The surface covered by this binder is a long, mostly helical face of a putative Crp/Fnr family transcriptional regulator from Bacteroidota, bordered by strands and loops. It mixes nonpolar side chains with charged and polar ones. The binder is a 66-residue miniprotein that lays two helices and a highly charged tail against it. All structures and binding outcomes described here come from computation, and none has been measured.

The target sequence, which may be a single domain of the protein, is: MFMEIDEILERIHPLPTGSREALKAHISEVRCLKGHSLIQAGRVGKTLYFIRSGIVRAYSDTDGGDVTFWFGKEGDVVISMKSFVSGQPGYEHIETMEASDLYQMKSQHLESLFATDIHLANWGRKLIGRELIKTEERLISMQFKTAQERYLDLLSATPDLLQRVPLCHIASFLGITQVSLSRIRSEIR

The binder starts as: GMTFAEFQRLMARLLRRFFAKVARNGGEMTPENAKELERLAAFLKDQFFRLLIENRRDDDDDDRRR

Co-folded model of the target and the binder:
């Protein structure tokens, strides 16, 4: 399964051909092995990515253990918003969970394009809006759904994730222990 | 620390305030407002990551966090 760059960009917001080509002029492809670090916590992330194929995990590895913030798959954008907006380090590590093909570009070029091309500025606004909606949906889910309901939602929305990502990281994403996730899975069968 | 419910209310309040400002400007997004949206999004995402870290548990009693 893969998604080409034109489809990725179109899913965010349609761009005129001139604007799309201007953006693509700054994009190159890179192939990464499993476990490759794309963004490191405590460092300013200067590169953003679009996932052509593969899975990435955004997480924090603090004294109390591992916390998974999100998973990215084909079509998703990989960006440190704090680095992009304020030039400051974020909290998240982002690494590949499998061999992955990525589109990459330097954040400074995207920022420059936002400043000079109204269509790309509008596209960027839609990208940011989508990220805010995802954050809000996850917040509501954590507040109002049980761990079992969140697991069933994940299984329904992204069924192949369970075969591509270790169970411990799934548990971390759901905000539960792996023991608890094992119980939930056995009760559901 | 802040609960998920408290953060949801904070996020809703900040976004409502921002979009009310845009509405007073005739609904049009200026370059200044677009930059403000970028900063707000980065701030909210950063705070949500902190909330996830602070509310980490070895136990799955997630229902008690409501």
């Amino acid at each position: 399964m893969f998604m080409e760059i034109d489809e990725i960009l179109e899913r965010i917001h349609p761009l005129p051909t001139g604007s799309r080509e201007a953006l693509k002029a700054h994009i190159s492809e890179v192939r990464c092995l499993k476990g490759h670090s794309l963004i490191q916590a405590g460092r300013v992330g200067k590169t953003l990515y679009f996932i052509r194929s593969g899975i990435v995990r955004a997480y924090s590895d603090t004294d109390g253990g591992d916390v998974t913030f999100w998973f990215g798959k084909e079509g998703d954008v990989v960006i440190s918003m704090k680095s992009f907006v304020s030039g400051q380090p974020g909290y998240e590590h982002i690494e590949t969970m499998e061999a992955s093909d990525l589109y990459q570009m330097k954040s400074q070029h995207l920022e420059s394009l936002f400043a000079t091309d109204i269509h790309l500025a509008n596209w960027g606004r839609k990208l940011i809006g989508r990220e805010l909606i995802k954050t809000e949906e996850r917040l509501i889910s954590m507040q109002f759904k049980t761990a079992q309901e969140r697991y069933l939602d994940l299984l329904s929305a992204t069924p192949d994730l369970l075969q591509r990502v270790p169970l411990c990281h799934i548990a971390s994403f759901l905000g539960i222990t792996q023991v608890s996730l094992s119980r939930i899975r056995s009760e559901i069968r | 620390g802040m609960t998920f419910a408290e953060f949801q209310r904070l996020m809703a309040r900040l976004l409502r305030r921002f979009f009310a400002k845009v509405a007073r400007n005739g609904g049009e997004m200026t370059p200044e407002n677009a930059k403000e949206l970028e900063r707000l999004a980065a701030f909210l995402k950063d705070q949500f990551f902190r909330l996830l870290i602070e509310n980490r548990r070895d136990d799955d009693d997630d229902d008690r966090r409501r």

The binder's first helix lies over target Leu132, Glu136, Leu139 and Met142. Its second helix runs from target Arg125, past Met81 and Val85, to the strand bearing Phe69 and Trp70. Every swap below is in the binder, and each mutant is built from and compared with the running best, initially the starting design.

The first mutant is E38Y+D46F, both in the second helix. Binder Glu38 touches target Val85 and Ile128 and sits near the like charge of Glu111, while binder Asp46 forms a salt bridge with target Lys82 and touches Tyr91. Predicted binding is essentially unchanged, and the starting design stays. The new tyrosine keeps only Ile128 and the phenylalanine only Tyr91. Relief of charge repulsion may be offset by the loss of salt bridges, both that of Asp46 and one between binder Lys35 and target Glu111.

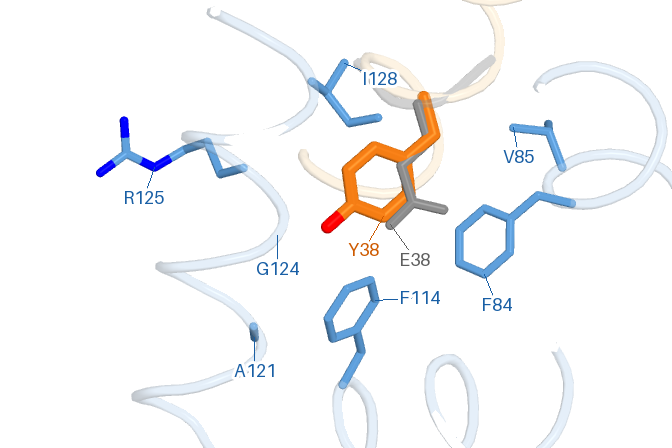
The E38Y swap near target Val85, Arg125 and Ile128, with the old side chain in gray, the new one in orange and target residues in blue. In every panel, a dashed line is a polar contact in that particular model; some don't hold up in repeat predictions, and the text doesn't count them.

R50T replaces a second-helix arginine that lies against target Tyr91 and hydrogen-bonds to it, close to the positive charge of target Lys82. The predicted effect is negative, and the swap is dropped. The mutant cannot be placed reliably on the target. Threonine is probably too short to reach Tyr91, and its branched side chain suits a helix less well, costs that seem to outweigh any relief of repulsion.

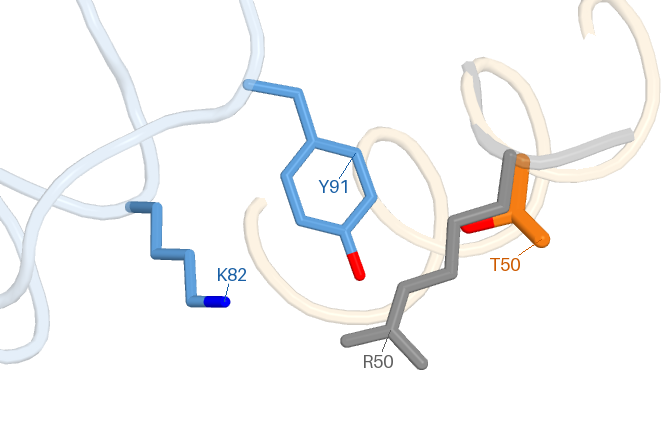
The R50T swap beside target Lys82 and Tyr91.

In the tail, D62N removes the charge from an aspartate that forms a salt bridge with target Arg150. The prediction stays about level, so Asp62 remains. The asparagine finds no lasting partner, which suggests that this peripheral salt bridge contributes little.

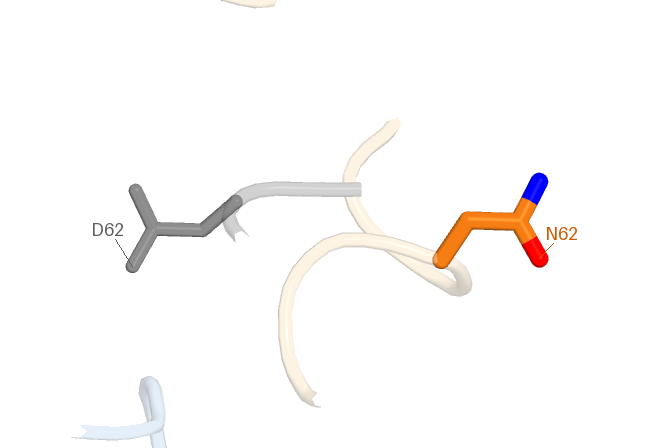
The D62N swap, with the old binder overlaid on the new pose and no target residue near enough to draw.

F4I+I53E alters both helices. Binder Phe4 rests on target Leu139 and Met142, and binder Ile53 on target Ser60 and Phe69. This mutant is predicted to bind far more weakly and is set aside. No dependable model of the complex emerges. A charged glutamate against Phe69 is a plausible cause, as is the loss of a broad ring over Leu139 and Met142, but the two cannot be separated.

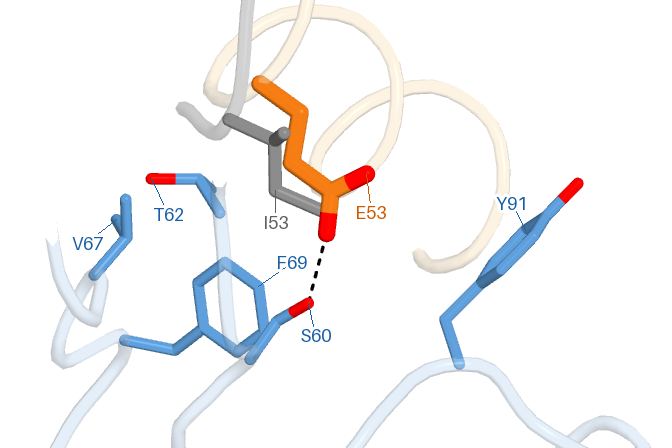
The I53E swap among target Ser60, Val67, Phe69 and Tyr91.

L15V+L52V shortens a leucine in each helix. Binder Leu15 only grazes target Leu132, whereas binder Leu52 lies against target Phe69. The predicted effect is negative, and both leucines stay. The mutant's position on the target is uncertain. Valine has less reach and a lower helix propensity than leucine, so either swap could loosen the interface or the binder's own fold.

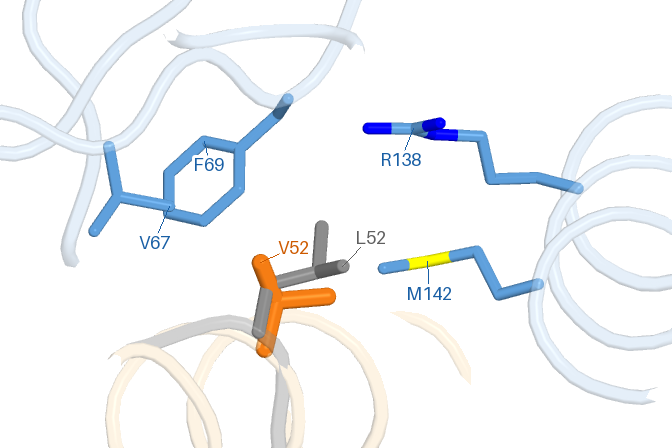
The L52V swap near target Val67, Phe69, Arg138 and Met142.

F4Y+F49Y adds a hydroxyl to two rings: binder Phe4, over target Leu139 and Met142, and binder Phe49, against target Phe69, Trp70 and Glu92. The pair is predicted to bind more tightly and becomes the running best. Both tyrosines keep the old contacts, while Tyr4 also reaches target Gln143 and Tyr49 hydrogen-bonds to Trp70. Tyrosine probably suits these sites because each offers nonpolar surface with a polar group nearby, although the share due to each swap is unknown.

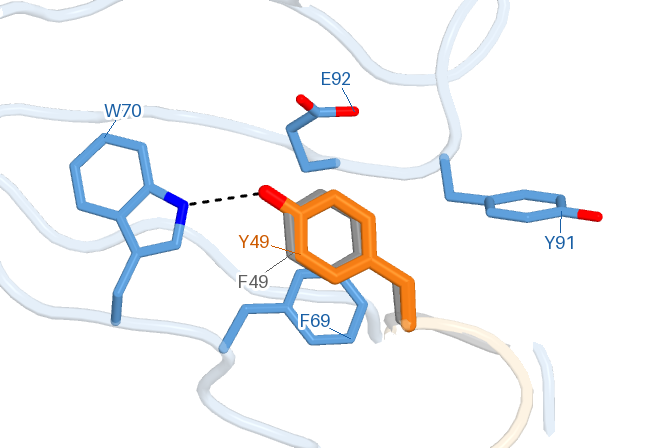
The F49Y swap beside target Phe69, Trp70, Tyr91 and Glu92.

K45I, in the middle of the second helix, replaces a lysine that forms a salt bridge with target Glu131. The predicted effect is positive, and Ile45 is carried forward. The isoleucine touches target Met81 as well as Glu131, and binder Ile53 gains contact with target Tyr91. Covering the methionine with a compact nonpolar group appears to be worth more than the ion pair, perhaps because a lysine here must give up surrounding water to make it.

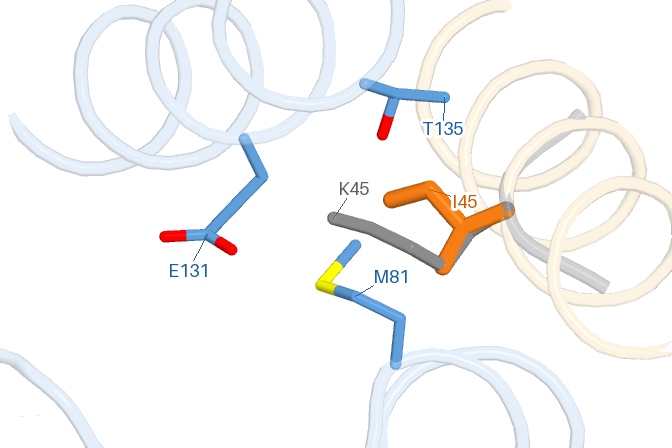
The K45I swap near target Met81, Glu131 and Thr135.

A5L+A42F enlarges two alanines. Binder Ala5 touches target Gln143, and binder Ala42 sits against target Met81 and Val85. Predicted binding is much weaker, and neither swap is kept. The model gives no trustworthy arrangement of the two proteins. Where even alanine's methyl group reaches the target, a phenyl ring may have no room and may force the second helix away, though Leu5 could also contribute.

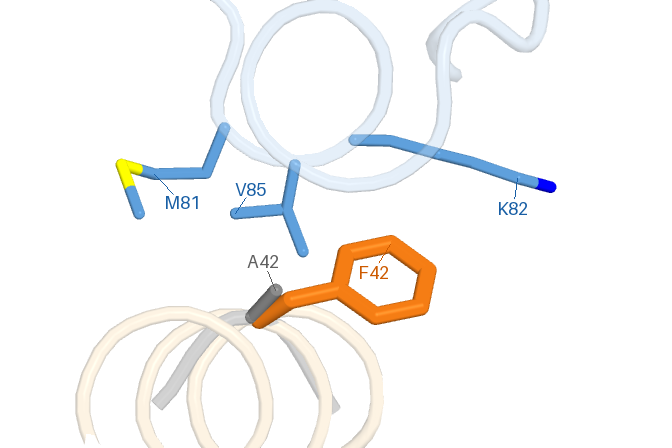
The A42F swap facing target Met81, Lys82 and Val85.

Next comes M11F+Y49K. Binder Met11 lies along target Leu132, Thr135 and Glu136, and binder Tyr49 touches target Phe69, Trp70 and Glu92, with a hydrogen bond to Trp70. There is no appreciable predicted change, so the running best stands. Phe11 keeps the methionine's partners. Lys49 gives up Trp70 but still touches Phe69 and forms a salt bridge with Glu92. Elsewhere binder Leu52 gains target Met142, while binder Ile45 loses target Met81 and binder Asp46 loses target Lys82. These gains and losses may roughly cancel.

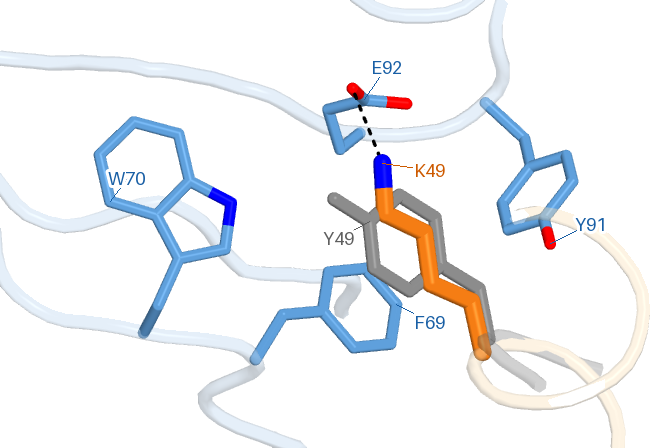
The Y49K swap beside target Phe69, Trp70 and Glu92.

Q8I+L52D exchanges polar and nonpolar character at two sites. Binder Gln8 hydrogen-bonds to target Gln143, and binder Leu52 contacts target Phe69 and Arg138. The predicted effect is strongly negative, and the mutant is discarded. Its binding mode is unresolved. Isoleucine cannot make the glutamine's side-chain hydrogen bond, and aspartate is poorly suited to covering an aromatic ring, even with an arginine nearby. Either could explain the loss.

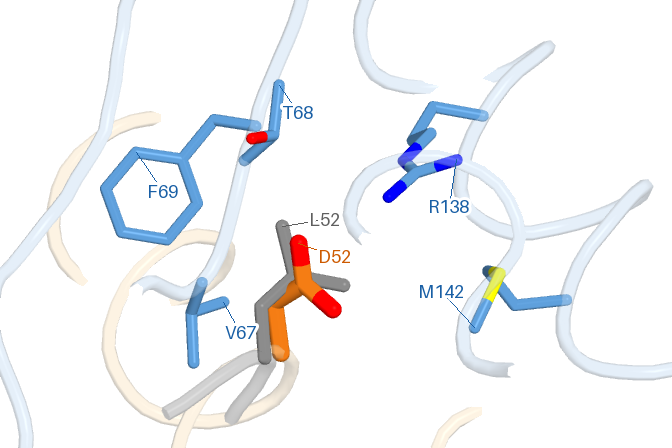
The L52D swap near target Phe69, Arg138 and Met142.

A5L+I45L puts leucine in place of binder Ala5, which touches target Gln143, and binder Ile45, which touches target Met81 and Glu131. The mutant is predicted to bind more weakly, leaving the running best in place. Leu5 still meets Gln143 and makes a backbone hydrogen bond to it, while Leu45 keeps Met81 but loses Glu131. These small differences do not clearly explain the result. Isoleucine's shape may fit better at 45, or leucine may be unfavorable at 5, where it has not been tried alone.

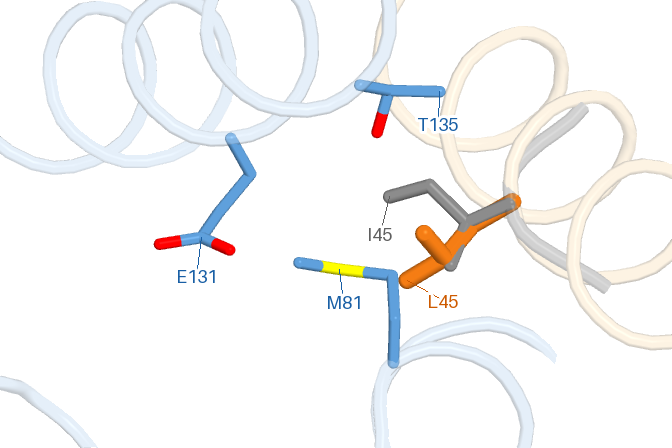
The I45L swap near target Met81, Glu131 and Thr135.

D58P places a proline in the tail, where the aspartate merely brushes target Ile176. The predicted effect is neutral, and the swap is not adopted. Proline makes no persistent contact, and restricting the backbone here seems to matter little.

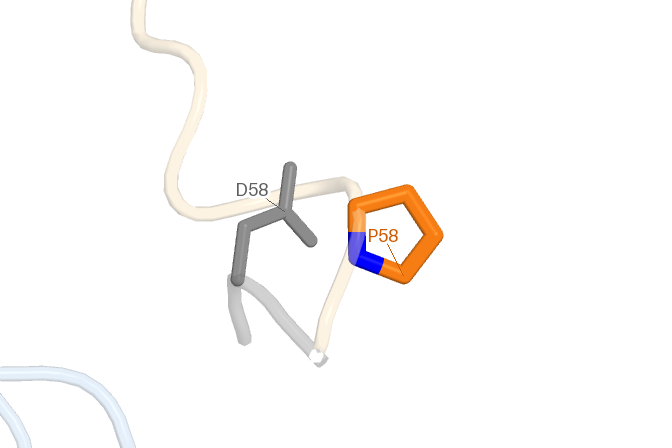
The D58P swap, with the old binder overlaid on the new pose and no target residue near enough to draw.

D58E lengthens the same aspartate, at the fringe of target Ile176, while keeping its charge. Predicted binding holds about steady, and Asp58 stays. Glutamate also fails to settle against the target, so this position probably faces mostly solvent.

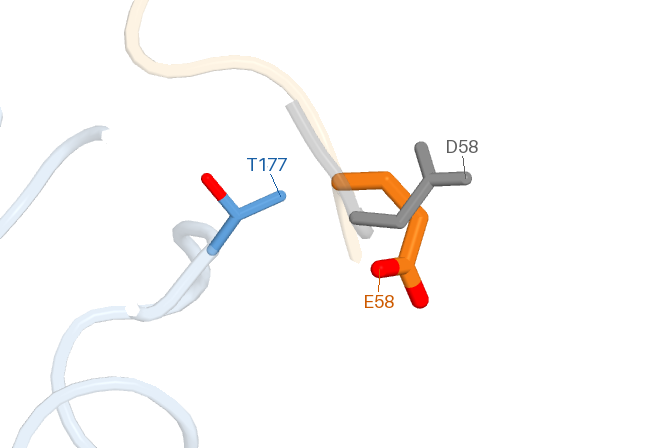
The D58E swap near target Thr177.

M29Y lies in the loop between the binder's helices, where the methionine now makes only glancing contact with target Arg125. Tighter binding is predicted, and this mutant becomes the running best. Tyr29 rests against Arg125, as does binder Leu37, although binder Met11 loses target Leu132 and binder Leu52 loses target Arg138. An aromatic ring offers a flat, electron-rich face to an arginine, which may account for the gain.

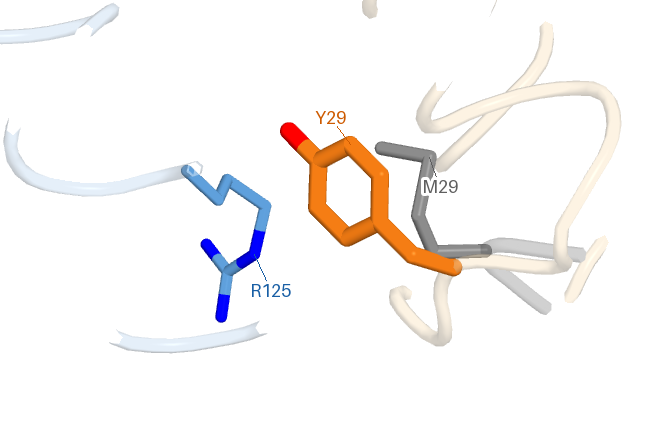
The M29Y swap beside target Arg125.

Y29D+D62T changes binder Tyr29, against target Arg125, together with binder Asp62, which now touches target Thr177. The predicted effect is negative, so both swaps are dropped. Asp29 stays in contact with Arg125 and forms a salt bridge with it, Thr62 only skims target Thr146, and binder Ile45 loses target Glu131. Since removing the charge at 62 earlier made little difference, the lost ring is the likelier cause, though this pair does not isolate it.

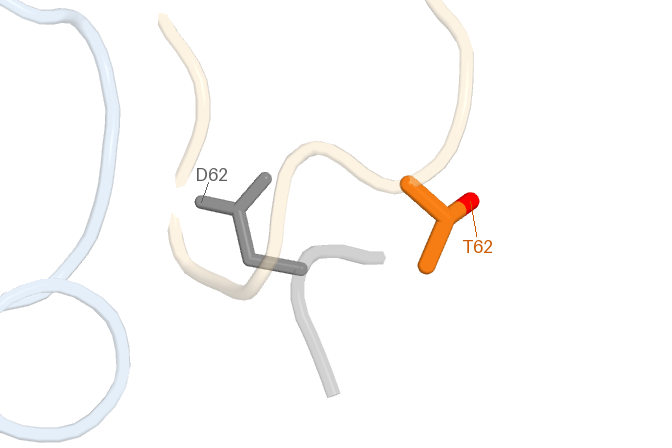
The D62T swap, with the old binder overlaid on the new pose and no target residue near enough to draw.

P31L+A34I changes the start of the second helix, where neither binder Pro31 nor Ala34 has a consistent contact with the target. The mutant is predicted to bind more tightly and takes over as the running best. Leu31 reaches target Ile118, and Ile34 meets target Ala121, Asn122 and Arg125. Binder Met11 also picks up target Leu132 and Thr135, and binder Tyr49 picks up target Tyr91, while binder Ile45 loses target Glu131. The larger nonpolar side chains probably help by covering previously unused surface, with the credit belonging to the pair.

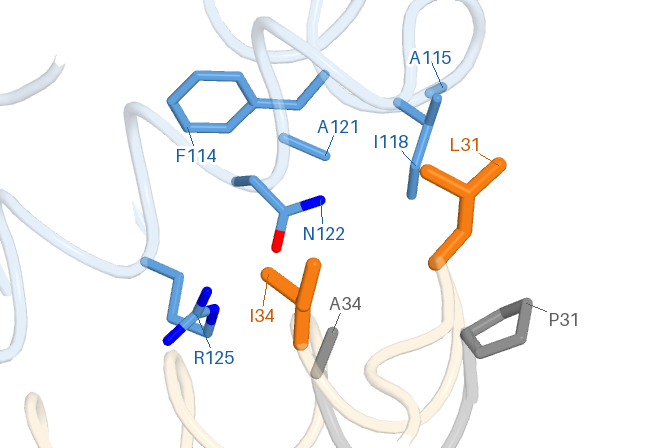
The P31L and A34I swaps near target Ile118, Ala121, Asn122 and Arg125.

The best design overall therefore carries F4Y+M29Y+P31L+A34I+K45I+F49Y. It is predicted to bind far more tightly than the starting design, and its interface is modelled with confidence.

Its sequence is: GMTYAEFQRLMARLLRRFFAKVARNGGEYTLENIKELERLAAFLIDQFYRLLIENRRDDDDDDRRR

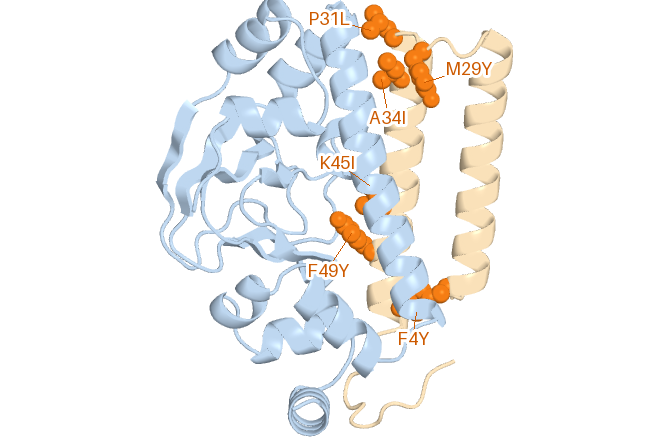
The whole final complex, with the target in pale blue, the binder in pale orange and the side chains that differ from the start as orange spheres.

On this target, the predictions favor nonpolar coverage along the whole second helix: leucine and isoleucine at binder positions 31 and 34 over the target stretch from Ile118 to Arg125, isoleucine at 45 against target Met81, and leucine and isoleucine at 52 and 53 around target Phe69. Binder Phe48 covers target Thr135, Arg138 and Leu139, though it was never varied. Tyrosine is favored at binder position 29 beside target Arg125, and at 4 and 49 together, where a ring can lie on nonpolar surface and reach target Gln143 or Trp70. Binder position 50 does better with arginine than with threonine, probably because arginine reaches target Tyr91.

The predictions argue against bulk at binder positions 5 and 42, acidic residues at 52 and 53, and shortened leucines at 15 and 52, with the caution that all of these were tried in pairs. Single swaps at tail positions 58 and 62 make little predicted difference, and the salt bridges that were traded appear to count for less than close, well-shaped side-chain contact.